# A minibinder for ribosome-binding factor A

The target is bacterial ribosome-binding factor A.

Target sequence: MSRSARVGDLLIEELSDLLLREIKDPRIGFVTITEAEVSDDLRHARVYVVTHETGEERQRTLEGLQSARSYLRAALGRRLRLRYIPELTFCIDETLERGLRIHEILKSLETGEKLDGQGS

Starting binder sequence: DPEIDEAIREAAEEFFRFVSEHDPSEEETKEAYDRLIKRLYRVAGGDHEARRKINRVFALLIILLRQ

Every structure and binding outcome described here is predicted, not measured.

## Helix 3 against the target's Leu100 and Thr34

Introducing L60E into the starting binder raises its predicted affinity. Leu60, on helix 3, rests against the target's Leu100, Ile102 and Ile105. Glu60 gives up Ile102, which the binder's Phe16 takes over, while binder Glu13 reaches target Leu106 and binder Arg9 forms a salt bridge with target Glu110. The gain may owe more to these new contacts than to the glutamate itself. This design becomes the reference, the best so far, on which each trial builds until another replaces it.

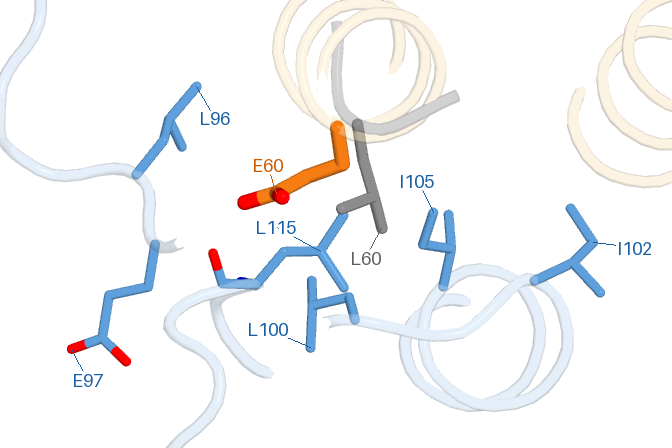
L60E near target Leu100, Ile102 and Ile105, with the old side chain gray, the new one orange and target residues blue. The close-ups each come from a single predicted structure, whose polar contacts are dashed; the text counts only contacts that most of the models share.

What E60R does to predicted binding is weaken it severely. Glu60 lies against the target's Leu100 and Ile105, but with arginine no reliable complex emerges. A long, positive side chain may fit this surface poorly. Glu60 stays.

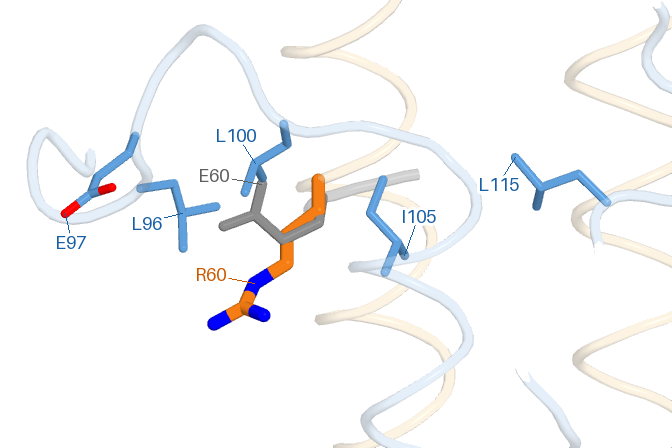
E60R with target Leu96, Leu100 and Ile105.

With the reference as the baseline, N55S sharply lowers predicted affinity. Asn55, on helix 3, sits against Thr34 in a target strand, and the serine variant finds no dependable binding position. Serine may be too short to maintain that fit, and Asn55 is retained.

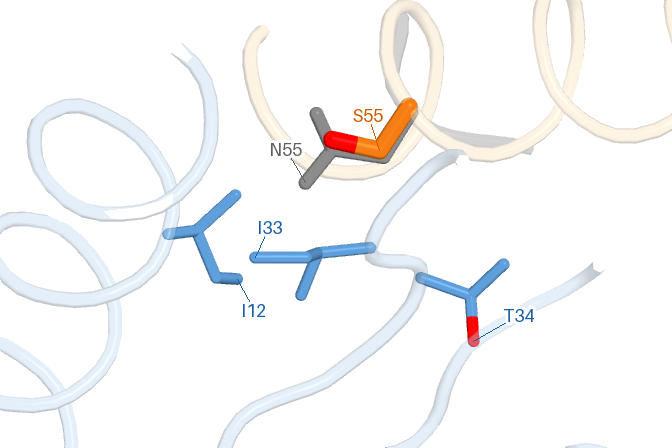
N55S with target Ile12, Ile33 and Thr34.

## Helices 2 and 3 around the target's Phe30 and Val50

Introducing E26M and D34H together into helix 2 greatly raises predicted affinity. Glu26 lies near the target's Glu53, and Asp34 near its Asp17, both pairings of like charge. Met26 preserves the contact with target Phe30, while His34 keeps target Leu20, adds Ser16 and forgoes a salt bridge to Arg21. Relief of repulsion is a plausible cause, although neither mutation can be credited alone. Both enter the reference.

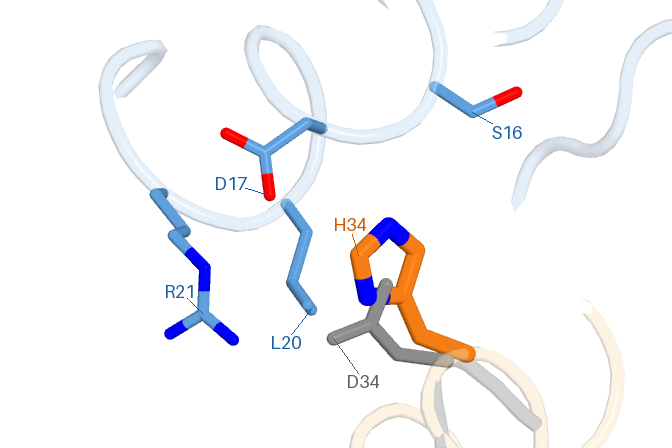
D34H with target Ser16, Asp17, Leu20 and Arg21.

What the pair E60M and I63F does to modelled binding is weaken it. Glu60 now lies on the target's Leu96, and Ile63 on its Val50 and Leu96. Both replacements meet target Leu100 instead, with Phe63 also touching Glu97. The binder shifts, and its Lys38 loses a salt bridge to target Asp17. Either mutation could be responsible, and neither is kept.

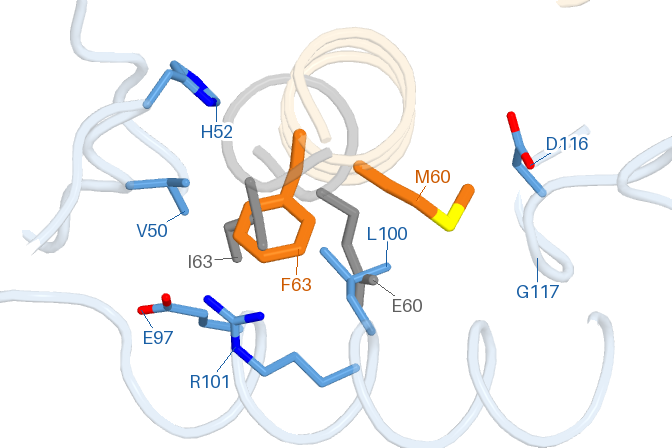
E60M and I63F with target Val50, Glu97 and Leu100.

Relative to the reference, A59M greatly lowers predicted affinity. Ala59, on helix 3, only grazes the target's Thr32, Thr34, Val50 and Leu96, and methionine yields no trustworthy complex. Light contact with surrounding residues need not mean spare room: the small alanine, which stays, probably lets the helix lie close.

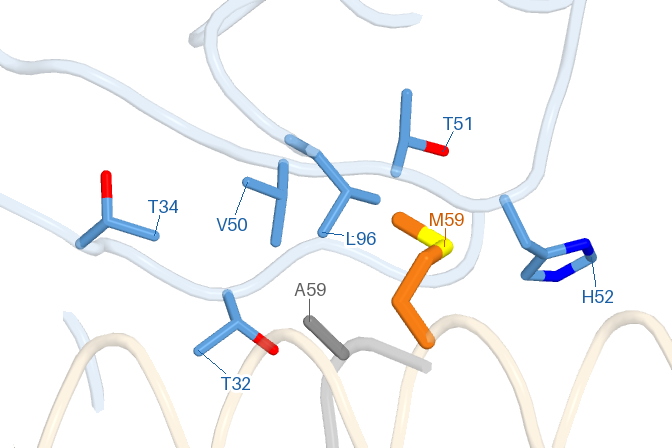
A59M with target Thr32, Thr34, Val50 and Leu96.

Introducing T29G into helix 2 lowers predicted affinity. Thr29 leans on the target's Phe30, which glycine scarcely reaches, and binder Arg52 loses its salt bridge to target Glu35. Glycine removes packing surface and may also loosen the helix, so Thr29 remains.

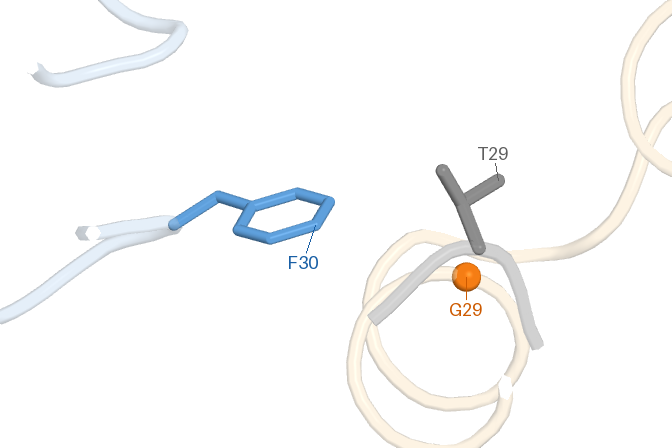
T29G with target Phe30.

## Along the target's strands and neighbouring surfaces

What R56Y does to computed binding is strengthen it. Arg56, on helix 3, only brushes the target's Leu96 and Ile105. Tyr56 settles against both, along with target Thr34, Glu35 and Leu115, and hydrogen-bonds to Glu35. Nearby, binder Glu49 meets target Lys114, and binder Arg52 bonds to the backbone of target Leu115 and Asp116. The ring seems to fill an underused space and help secure this loop. Tyr56 joins the reference.

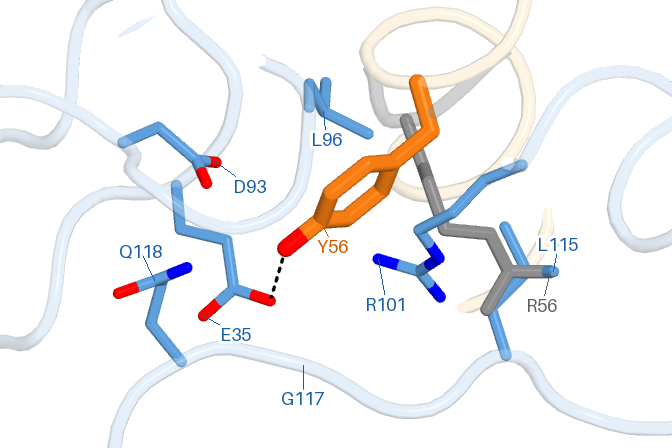
R56Y with target Glu35, Leu96 and Leu115.

Against this reference, R66Q keeps predicted affinity near baseline. At the end of helix 3, Arg66 hydrogen-bonds to the backbone of target His52. Gln66 simply rests on that residue, and binder Leu64 gains contact with target Gly99. The positive charge appears dispensable, but the mutation is not adopted.

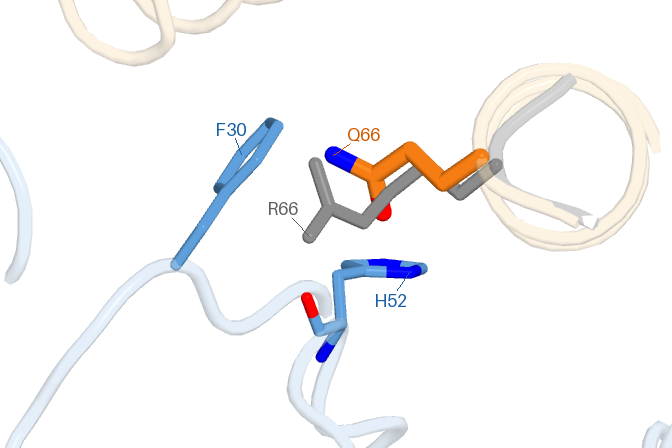
R66Q with target Phe30 and His52.

Introducing I37T into helix 2 leaves expected affinity about the same. Ile37 only skims the target's Ser16, and threonine makes no lasting contact, so there is apparently little to lose. The reference is unchanged.

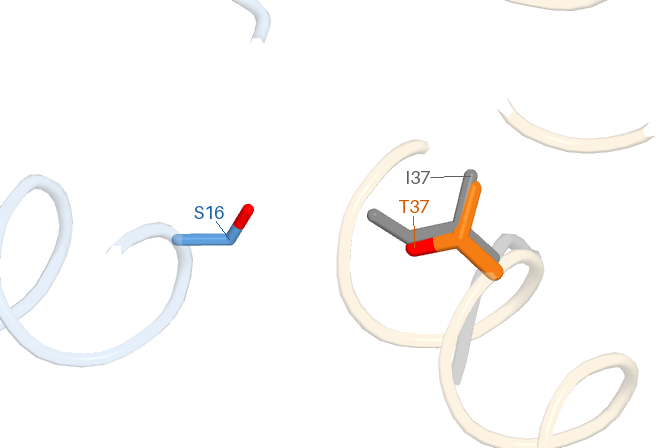
I37T with target Ser16.

The mutation I63V leaves predicted binding much as it is. Ile63 presses on the target's Val50 and Leu96, whereas the shorter valine touches them and their neighbours lightly. The site seems to tolerate a smaller branched side chain without benefit, and Ile63 stays.

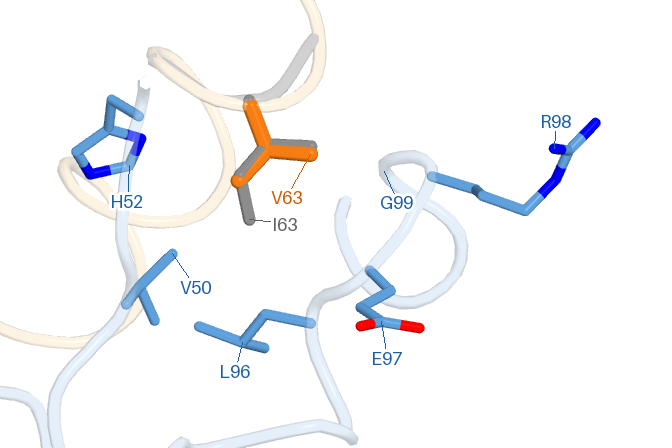
I63V with target Val50, His52 and Leu96.

With the reference as the baseline, I62N lowers computed affinity steeply. Ile62, on helix 3, lies against the target's Phe30 and His52. Asn62 hydrogen-bonds to the backbone of both and to the side chains of target Thr32 and His52, but binder Glu49 and Arg52 lose contacts with target Lys114 and Leu115. The new bonds may not repay the cost of stripping water from an amide and giving up hydrophobic packing. Ile62 is retained.

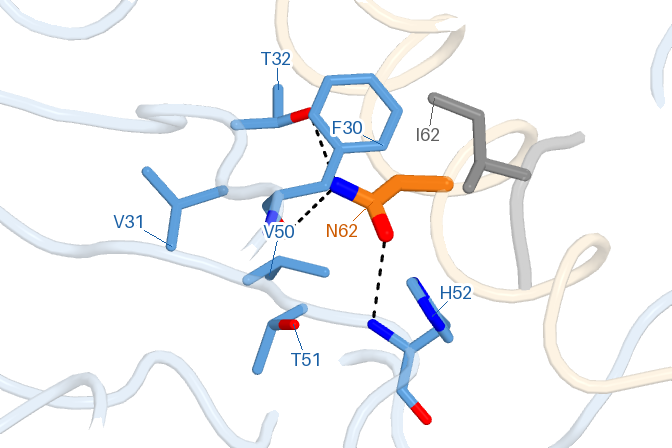
I62N with target Phe30, Thr32, Thr51 and His52.

## The first half of helix 3 and the target's chain ends

Introducing N55Q into the binder greatly lowers its predicted affinity. Gln55 keeps the contact with target Thr34 and extends to Ile12, but the binder moves, and its Asp5 and Ile8 leave target Leu109. Since both shorter and longer polar side chains fare badly, asparagine's size and shape probably matter. It remains in the reference.

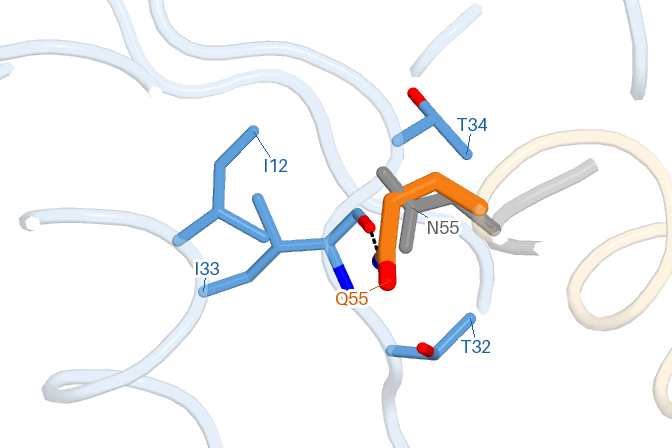
N55Q with target Ile12 and Thr34.

What D5W and Y56F together do to predicted binding is weaken it. On helix 1, Asp5 touches target Leu109, whereas Trp5 finds no stable partner. Phe56 holds the target's Thr34 and Leu96 but loses Ile105, Leu115 and the hydrogen bond to Glu35, and binder Glu49 and Arg52 release the neighbouring target loop. This suggests a role for the tyrosine hydroxyl, though the paired trial cannot isolate it. Both mutations are dropped.

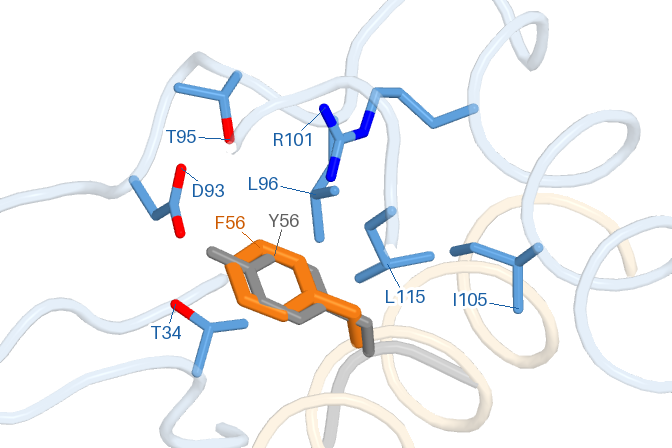
Y56F with target Thr34, Leu96, Ile105 and Leu115.

Compared with the reference, H48W sharply lowers modelled affinity. His48, early in helix 3, nestles against the target's Met1, Ala5 and Asp9 and hydrogen-bonds to Asp9. Tryptophan loses Ala5 and that bond, and the binder is displaced, parting its Tyr41 from target Glu13. The larger ring probably does not fit, and His48 stays.

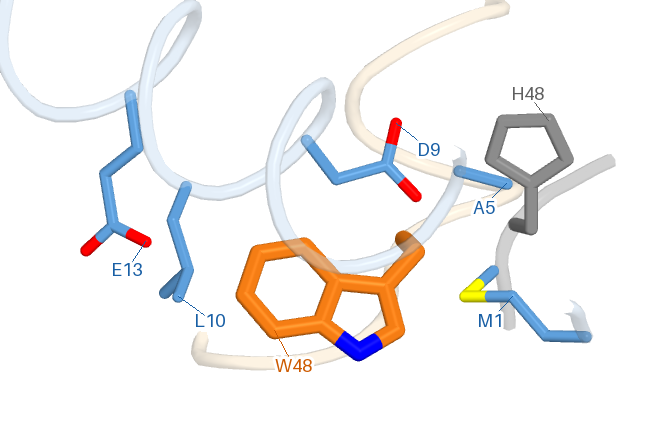
H48W with target Met1, Ala5, Asp9 and Glu13.

Introducing H48Y also lowers predicted affinity by a wide margin. Of histidine's target partners, tyrosine keeps only Met1, and binder Glu49 and Arg52 again lose their loop contacts. Both larger rings forfeit target Ala5 and the bond to Asp9, which suggests that histidine's compact, polar ring is what suits this site. The reference stands.

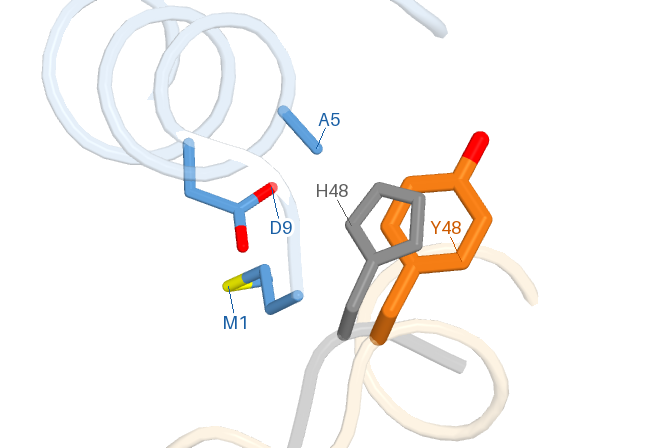
H48Y with target Met1, Ala5 and Asp9.

## The patches at the target's Phe30 and Ile102

The mutation T29V leaves computed binding essentially as it is. In the current reference Thr29 makes only glancing contact with target Phe30, and the similarly shaped valine does likewise. Taken with the glycine result, this implies that having a side chain matters more than having a hydroxyl. Thr29 is kept.

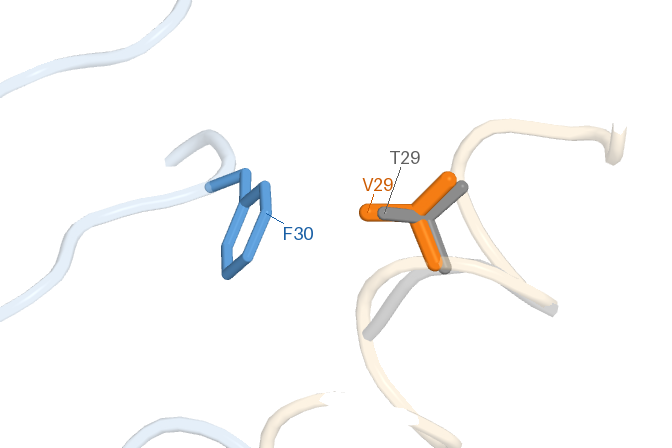
T29V with target Phe30.

Set against the reference, E60T keeps predicted affinity near baseline. Glu60 now contacts the target's Leu96, Gly99, Arg101, Ile102 and Ile105, bonding to the backbone of Arg101 and Ile102. Threonine retains only the packing on Ile102. The contacts do not explain why this costs so little, but a negative charge seems unnecessary here. Glu60 stays.

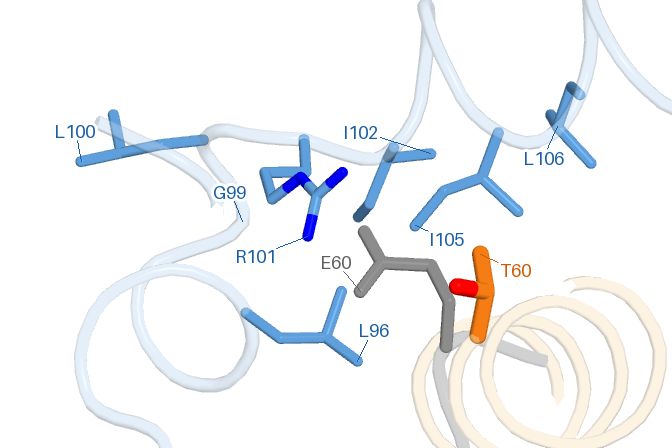
E60T with target Leu96, Arg101, Ile102 and Ile105.

Introducing Y33H into helix 2 raises predicted affinity. Both rings lie against the target's Phe30 and Thr32, so the visible gains are elsewhere: binder Glu31 forms a salt bridge with target Arg21, binder Lys38 meets target Glu13, and binder Ala59 closes on target Val50. The smaller ring may let the helices seat more snugly. His33 is carried forward.

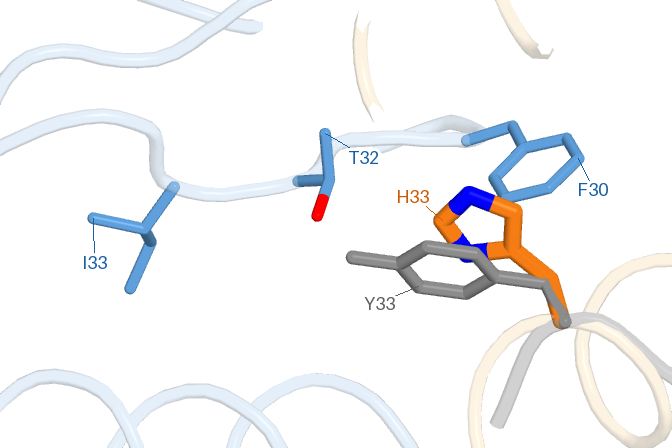
Y33H with target Phe30, Thr32 and Ile33.

## The whole interface

The best design overall carries E26M, Y33H, D34H, R56Y and L60E, and is predicted to bind far better than the starting binder.

Final binder sequence: DPEIDEAIREAAEEFFRFVSEHDPSMEETKEAHHRLIKRLYRVAGGDHEARRKINYVFAELIILLRQ

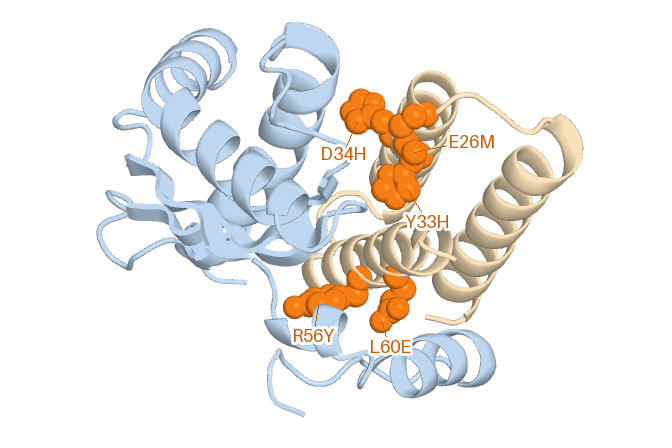
The final complex, with the target pale blue, the binder pale orange and side chains that differ from the start as orange spheres.

The predictions favor a closely fitted helix 3 on the binder. They call for a compact hydrogen-bonding ring at His48 facing target Asp9, the short amide of Asn55 against target Thr34, a small Ala59 beside target Val50, and a hydrophobic Ile62 on target Phe30 and His52. Tyr56 adds aromatic packing and a hydrogen bond to target Glu35. On binder helix 2, they favor histidine at position 33, threonine or valine at 29, and Met26 with His34 in place of acids that face the target's own acids.

Binder positions 37, 63 and 66 tolerate the modest changes tried, and position 60 accepts glutamate or threonine. The predictions disfavor larger rings at 48, a shorter or longer side chain at 55, bulk at 59, arginine at 60, glycine at 29, and a polar amide at 62, even though it adds hydrogen bonds.